Scientist: The target is an immunoglobulin domain-containing protein from Cyprinoidei.

Target sequence: MKRKSVKEGESVTLDPGVRNPDDVMRWYFKDILIAKITGDQSQICTDVQCEERFRDRLKLDKKTGSLTIMNIRDTDTGLYELQFSICRFSIIRSFCVSDTAWIRLQLPAHREL

Starting minibinder: DNEIKIKVTFDEETGELIVEITDGNKTIRIIVDGFKEPDFEILMDKDAQEEFLKMSPEEQAKEIQEVLDKLQ

Folding the sequences together gives this model.
């Protein structure tokens, strides 16, 4: 899980870290779909829950799949997930966005699934 | 017995990512260079796991390597 610290009112960019995924790329915030890239098309906030929370504060880079949250509010902190596929594998990357406060990082010496 | 588990570990001393795939009876180990610490999860649904286990070890390693090559 990647951790991102950001001051309220500033912007944060979440990077997929993937080259040429085979299929649709989806961004979620707390289980709400907030952005989707399908081939050469991109969609941001296609439902009411997303529009009520973010309105026009999301930006999606269609080439990289990077998601930017602008003018961060306290309610934007939490877990963001990126899901995409490569061949028969599903890949999930998680980002914890938090306010710039005391941040404690647990750095595992060894990671197991 | 037929459940497939995928375990990914990072050896900080060698700088190697170790991918272990087991069905409870046999274990396949795939060692990949170039990662400092994995920050992703790799999953397969049940049908994909069954097909993957039928492949030769060389084919399995090739598929995992292809996935890892696309990740940064």
């Amino acid at each position: 899980m990647k951790r991102k610290s950001v001051k309220e009112g500033e912007s944060v960019t979440l990077d997929p870290g993937v080259r040429n995924p085979d299929d649709v790329m989806r961004w979620y915030f707390k289980d709400i779909l907030i952005a989707k890239i399908t081939g050469d098309q991109s969609q941001i906030c296609t439902d009411v829950q997303c529009e009520e929370r973010f309105r026009d504060r999301l930006k999606l880079d269609k080439k990289t799949g990077s998601l930017t949250i602008m003018n961060i509010r306290d309610t934007d902190t939490g877990l963001y997930e990126l899901q995409f596929s490569i061949c028969r594998f599903s890949i999930i990357r998680s980002f914890c966005v938090s306010d710039t406060a005391w941040i404690r990082l647990q750095l595992p010496a060894h990671r197991e699934l | 017995d037929n459940e497939i588990k995928i375990k990914v570990t990072f050896d900080e001393e060698t700088g190697e990512l170790i991918v272990e795939i087991t069905d409870g009876n046999k274990t396949i180990r795939i060692i990949v260079d170039g990662f400092k610490e994995p920050d992703f999860e790799i999953l397969m649904d049940k049908d994909a796991q069954e097909e993957f286990l039928k492949m030769s070890p060389e084919e399995q390693a090739k598929e995992i390597q292809e996935v890892l090559d696309k990740l940064q």

All structures and changes in binding here are computed predictions, unconfirmed by measurement.

What does Asp39Tyr do, in a binder loop?

Colleague: It is expected to be a weaker binder. Asp39 forms salt bridges with the target's Lys2 and Arg93, while the mutant has no reliable pose. A bulky ring may fit poorly there.

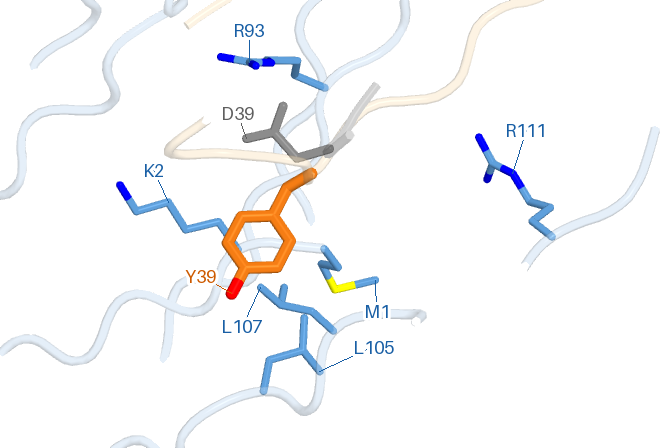
Asp39Tyr near the target's Lys2 and Arg93, with the old side chain gray, the new one orange and target residues blue. In every panel, a dashed line is a polar contact in that particular model; the text follows the consensus of the predictions, so the two can differ.

Scientist: And Ile6Thr/Val8Trp, in the first strand?

Colleague: That comes out behind in the prediction. Ile6 and Val8 only graze the target's Leu113 and Arg111, respectively, and the mutant cannot be placed with confidence. Either replacement might disturb the binder's own packing.

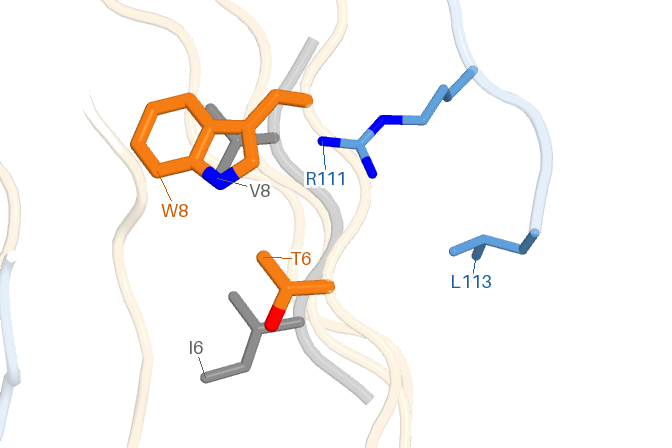
Ile6Thr/Val8Trp with the target's Arg111 and Leu113.

Scientist: What about Val67Ala, in the second helix?

Colleague: This mutant is expected to be a stronger binder and becomes the template, the design that later replacements build on. Like valine, alanine packs against the target's Ile86 and Phe89. The binder's Phe40 now also reaches target Ile91, and its Leu71 reaches Ile86, so the smaller side chain may let these hydrophobic surfaces settle together.

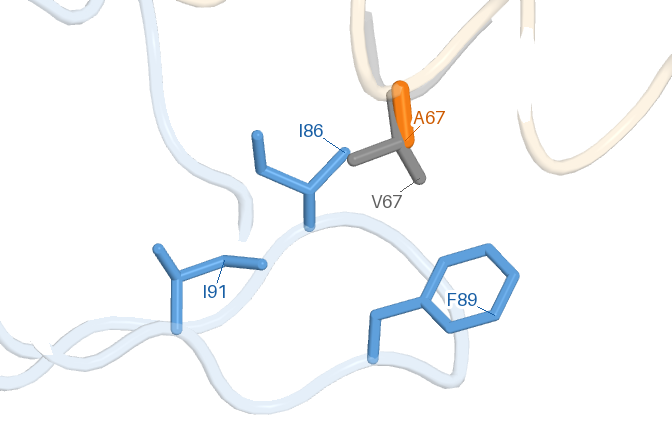
Val67Ala with the target's Ile86, Phe89 and Ile91.

Scientist: Next is Asp1Ser/Glu3Tyr, at the N-terminus.

Colleague: The pair comes out ahead in the prediction, and both replacements enter the template. Neither original residue holds a steady target contact, nor does Ser1, and Tyr3 just brushes the target's Ser90. That does little to explain the gain.

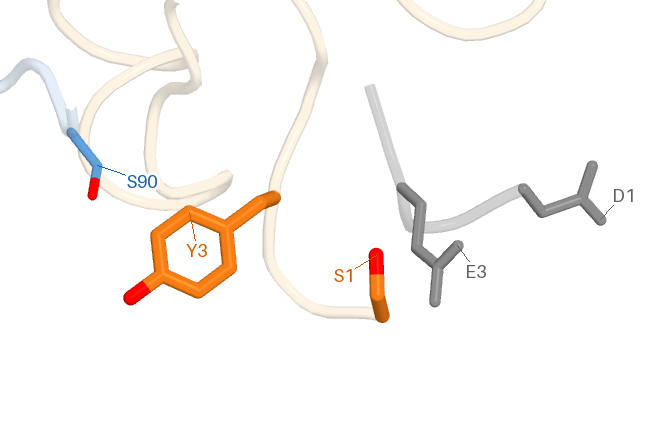
Asp1Ser/Glu3Tyr near the target's Ser90, with the old binder laid onto the new pose.

Scientist: How does Phe40Tyr/Glu63Met/Gln72Arg fare, spanning the second helix and two loop positions?

Colleague: It is expected to be a much weaker binder, and no dependable pose emerges. In the template, Phe40 packs on the target's Arg93, Glu63 pairs with its Arg88, and Gln72 makes backbone hydrogen bonds to its Gly17 and Arg93. Methionine cannot keep the salt bridge, and Arg72 might repel Arg93, but the effects cannot be separated.

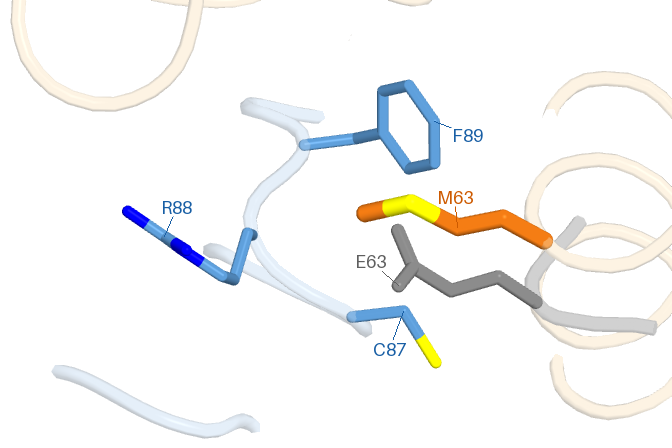
Glu63Met with the target's Cys87, Arg88 and Phe89.

Scientist: And Ala48Asp, in the first helix?

Colleague: The prediction puts it behind the template. Ala48 hydrogen-bonds through its backbone to the target's Arg88, whereas aspartate only packs against that arginine. No salt bridge forms, so the new charge may go uncompensated.

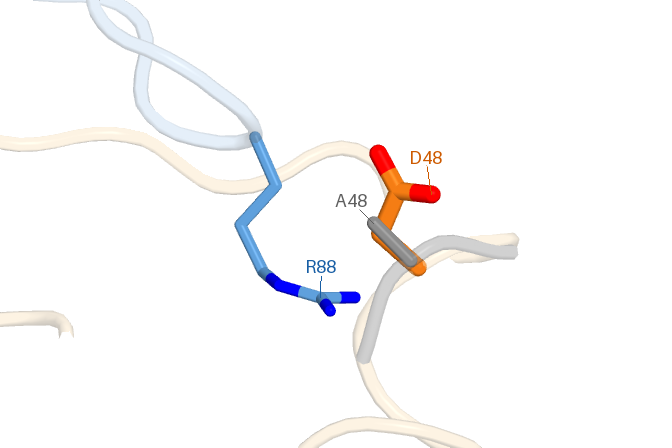
Ala48Asp beside the target's Arg88.

Scientist: What happens with Thr22Pro/Asp39Ala/Leu43Phe?

Colleague: A stronger binder is expected, and all three carry into the template. Position 22, in the second strand, has no steady target contact either way. Ala39 gives up the salt bridges to the target's Lys2 and Arg93, so those appear dispensable. In the fourth strand, Phe43 keeps leucine's backbone hydrogen bond to target Ser90 and its packing on Ile92, which a broader ring may cover better. The binder's Phe40 also gains target Phe84, while its Gln72 loses the bond to Arg93. No single replacement can take the credit.

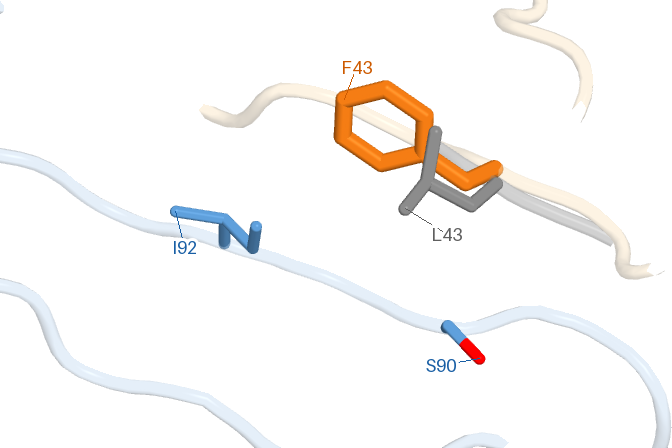
Leu43Phe with the target's Ser90 and Ile92.

Scientist: What about Glu41Arg/Glu51Tyr, in the fourth strand and first helix?

Colleague: It comes out far behind in the prediction, with its placement uncertain. Glu41 pairs backbone to backbone with the target's Ile92, and Glu51 forms a salt bridge with its Arg88. Trading two acids for a base and a neutral ring probably suits this arginine-bearing surface poorly.

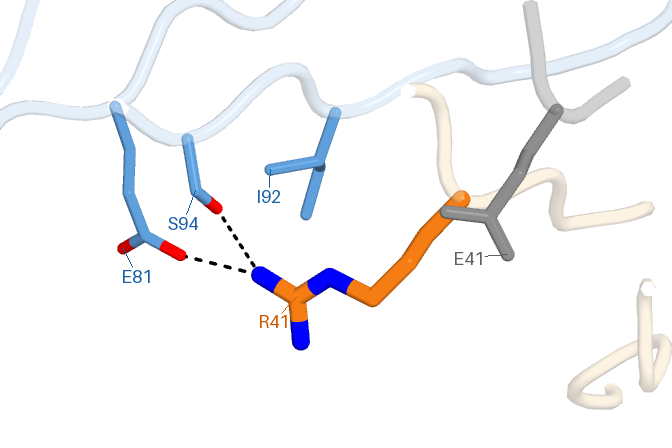
Glu41Arg with the target's Glu81, Ile92 and Ser94.

Scientist: And Glu41Val/Phe43His/Lys70Ser?

Colleague: This is expected to be a far weaker binder, and it finds no convincing pose. The template's Glu41 and Phe43 pair with the target strand at Ile92 and Ser90, and its Lys70, in the second helix, bridges to target Asp22 and packs on Ile86. Histidine is a more polar cover for Ile92, and serine lacks lysine's charge and reach, though any of the three could be responsible.

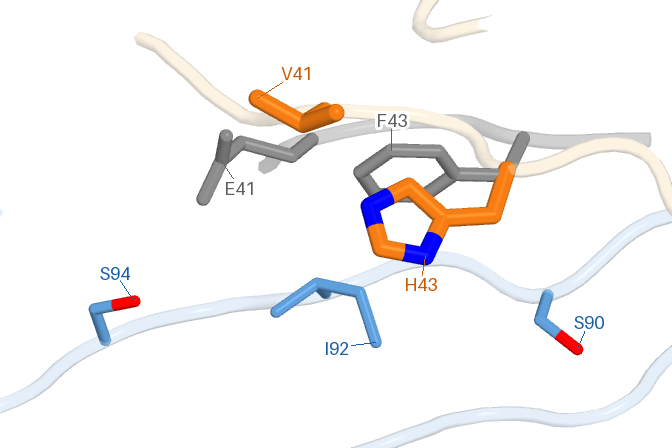
Glu41Val/Phe43His with the target's Ser90, Ile92 and Ser94.

Scientist: How about Glu13Lys/Ala39Asp/Ile42Met?

Colleague: It comes out about level in the prediction, so the template stays. Loop position 13 makes no steady target contact with either residue. Asp39 restores the salt bridges to the target's Lys2 and Arg93, and Met42 packs on its Phe89 and Ile91 as isoleucine does. The binder gains backbone hydrogen bonds to target Arg88 and Arg93, but its Phe40 loses Phe84. The added polar contacts bring no net benefit.

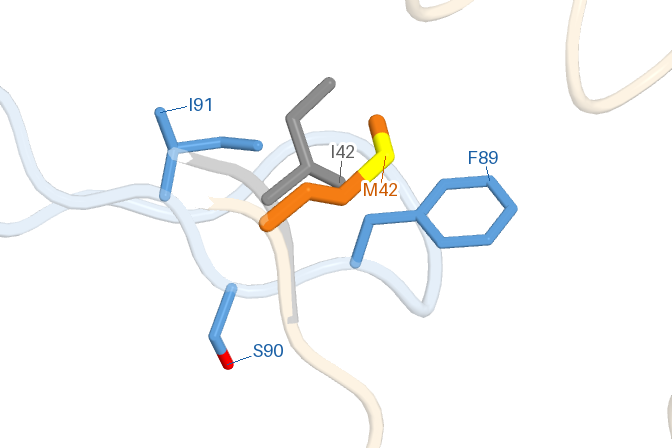
Ile42Met with the target's Phe89, Ser90 and Ile91.

Scientist: What does Asp33Pro do, in a binder loop?

Colleague: The mutant falls far behind in the prediction. Neither residue steadily touches the target, yet the binder's Phe40 loses target Phe84 and Ile91, while its Ala39 picks up Lys2. Proline's rigid backbone may reshape the loop leading to Phe40.

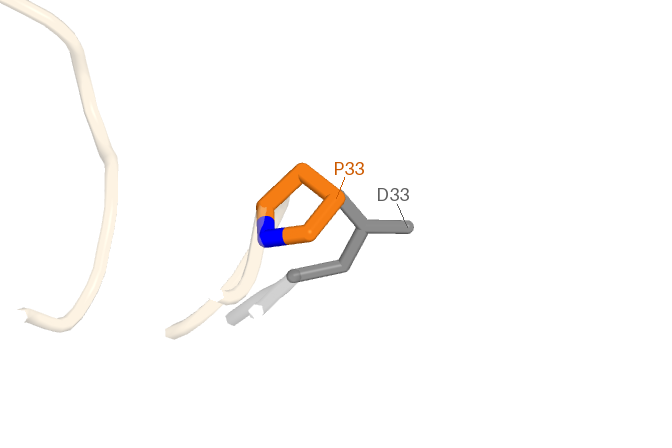
Asp33Pro, with the old binder laid onto the new pose and no target residue close enough to draw.

Scientist: And Phe52Trp, in the first helix?

Colleague: A much weaker binder is expected. Both rings pack on the target's Arg88, and the binder's Asp69 and Gln72 even gain backbone hydrogen bonds to target Arg19 and Arg93. The contacts don't explain the drop; tryptophan may simply be too large.

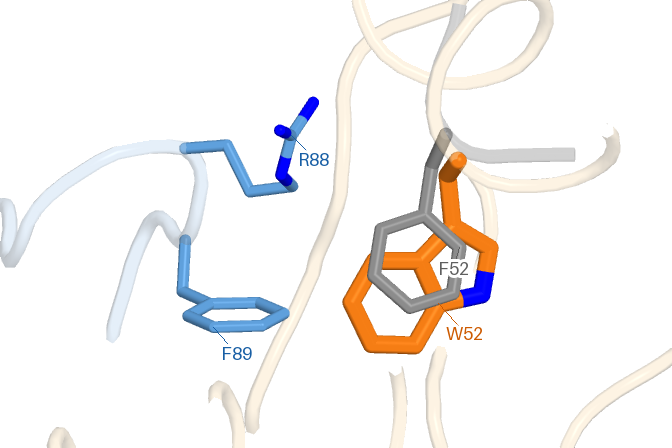
Phe52Trp with the target's Arg88 and Phe89.

Scientist: What about Glu63Tyr/Asp69Ser/Leu71Tyr, all in the second helix?

Colleague: They come out well behind in the prediction, leaving no trustworthy pose. Asp69 has no steady target contact in the template, but Glu63 bridges to the target's Arg88, and Leu71 nestles against its Phe84, Ile86 and Ile91. Losing the charge pair or crowding that hydrophobic patch could each do harm.

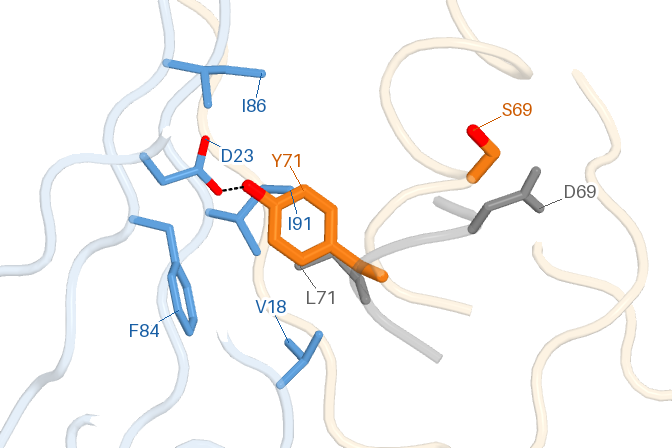
Asp69Ser/Leu71Tyr with the target's Val18, Phe84, Ile86 and Ile91.

Scientist: And Ile42Met alone, in the fourth strand?

Colleague: Predicted binding is essentially unchanged, and the template keeps isoleucine. Both side chains pack on the target's Phe89 and Ile91, suggesting that either hydrophobic shape serves. The binder's Ala39 gains contacts with target Lys2 and Arg93, while its Phe40 loses Phe84 and its Lys70 loses the bridge to Asp22.

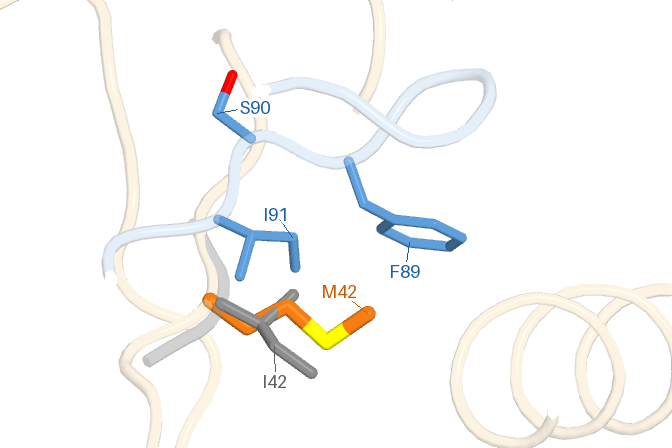
Ile42Met alone, with the target's Phe89, Ser90 and Ile91.

Scientist: How does Glu63Gln do?

Colleague: It is expected to be a weaker binder. The salt bridge to the target's Arg88 becomes a hydrogen bond. Since glutamine is nearly the same shape, the charge itself seems to matter, consistent with the setbacks for the mutants carrying methionine or tyrosine here.

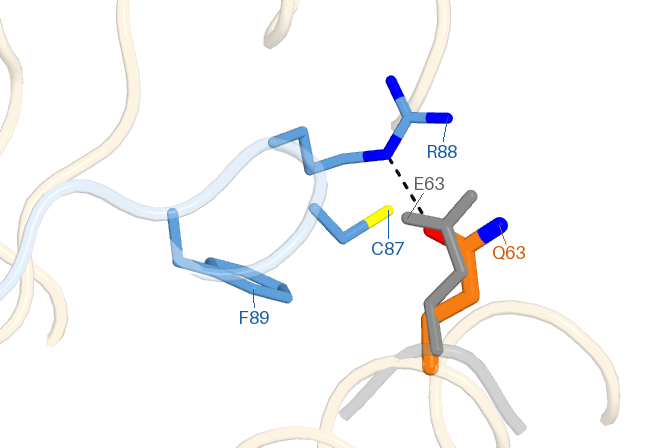
Glu63Gln with the target's Cys87, Arg88 and Phe89.

Scientist: And Ile6Asn, in the first strand?

Colleague: It comes out far behind in the prediction. In the current template, Ile6 packs on the target's Phe89, while the mutant's pose is unresolved. A polar amide probably suits that ring, or the binder's own core, poorly, which also fits the earlier mutant containing threonine here.

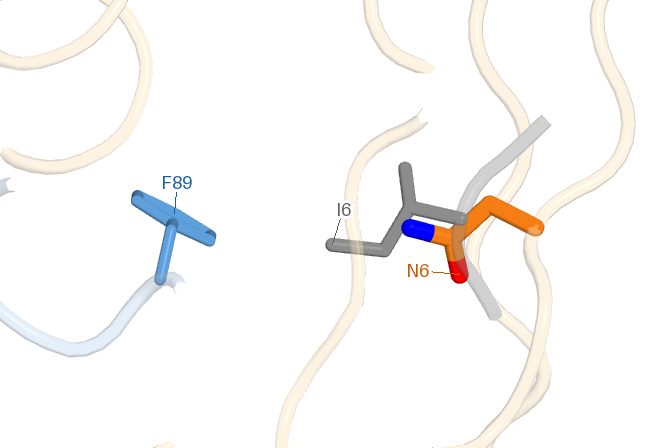
Ile6Asn near the target's Phe89, with the mutant laid onto the template's pose.

Scientist: Which design is best overall?

Colleague: The template carrying Asp1Ser/Glu3Tyr/Thr22Pro/Asp39Ala/Leu43Phe/Val67Ala. It is expected to be a much stronger binder than the starting design, and its interface is modelled with confidence.

Final sequence: SNYIKIKVTFDEETGELIVEIPDGNKTIRIIVDGFKEPAFEIFMDKDAQEEFLKMSPEEQAKEIQEALDKLQ

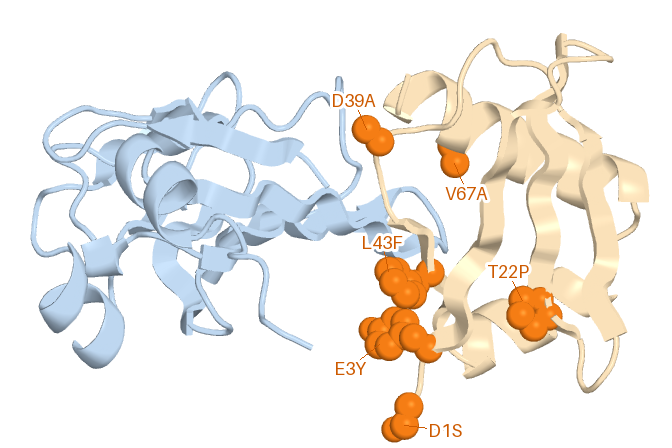
The final complex, with the target pale blue, the binder pale orange and side chains that differ from the start as orange spheres.

Scientist: So what does this target want from a binder?

Colleague: The predictions favor a strand that pairs with the target's Ser90 and Ile92 through binder positions 43 and 41, with hydrophobic packing alongside. Target Phe89 is met by the binder's Ile6, Ile42, Met44, Ile64 and a small Ala67, and methionine also serves at 42. The binder's Phe40 and Leu71 cover target Phe84 and Ile91, and its Phe43 covers Ile92.

Target Arg88 favors binder glutamates at 51 and 63, with the clearest evidence at 63, and packing from Ala48 and Phe52. The binder's Lys70 pairs with target Asp22, whereas position 39 needs no charge.

In the binder, the predictions argue against tyrosine at 39, a polar residue at 6, aspartate at 48, tryptophan at 52, a neutral residue at 63 and proline at 33.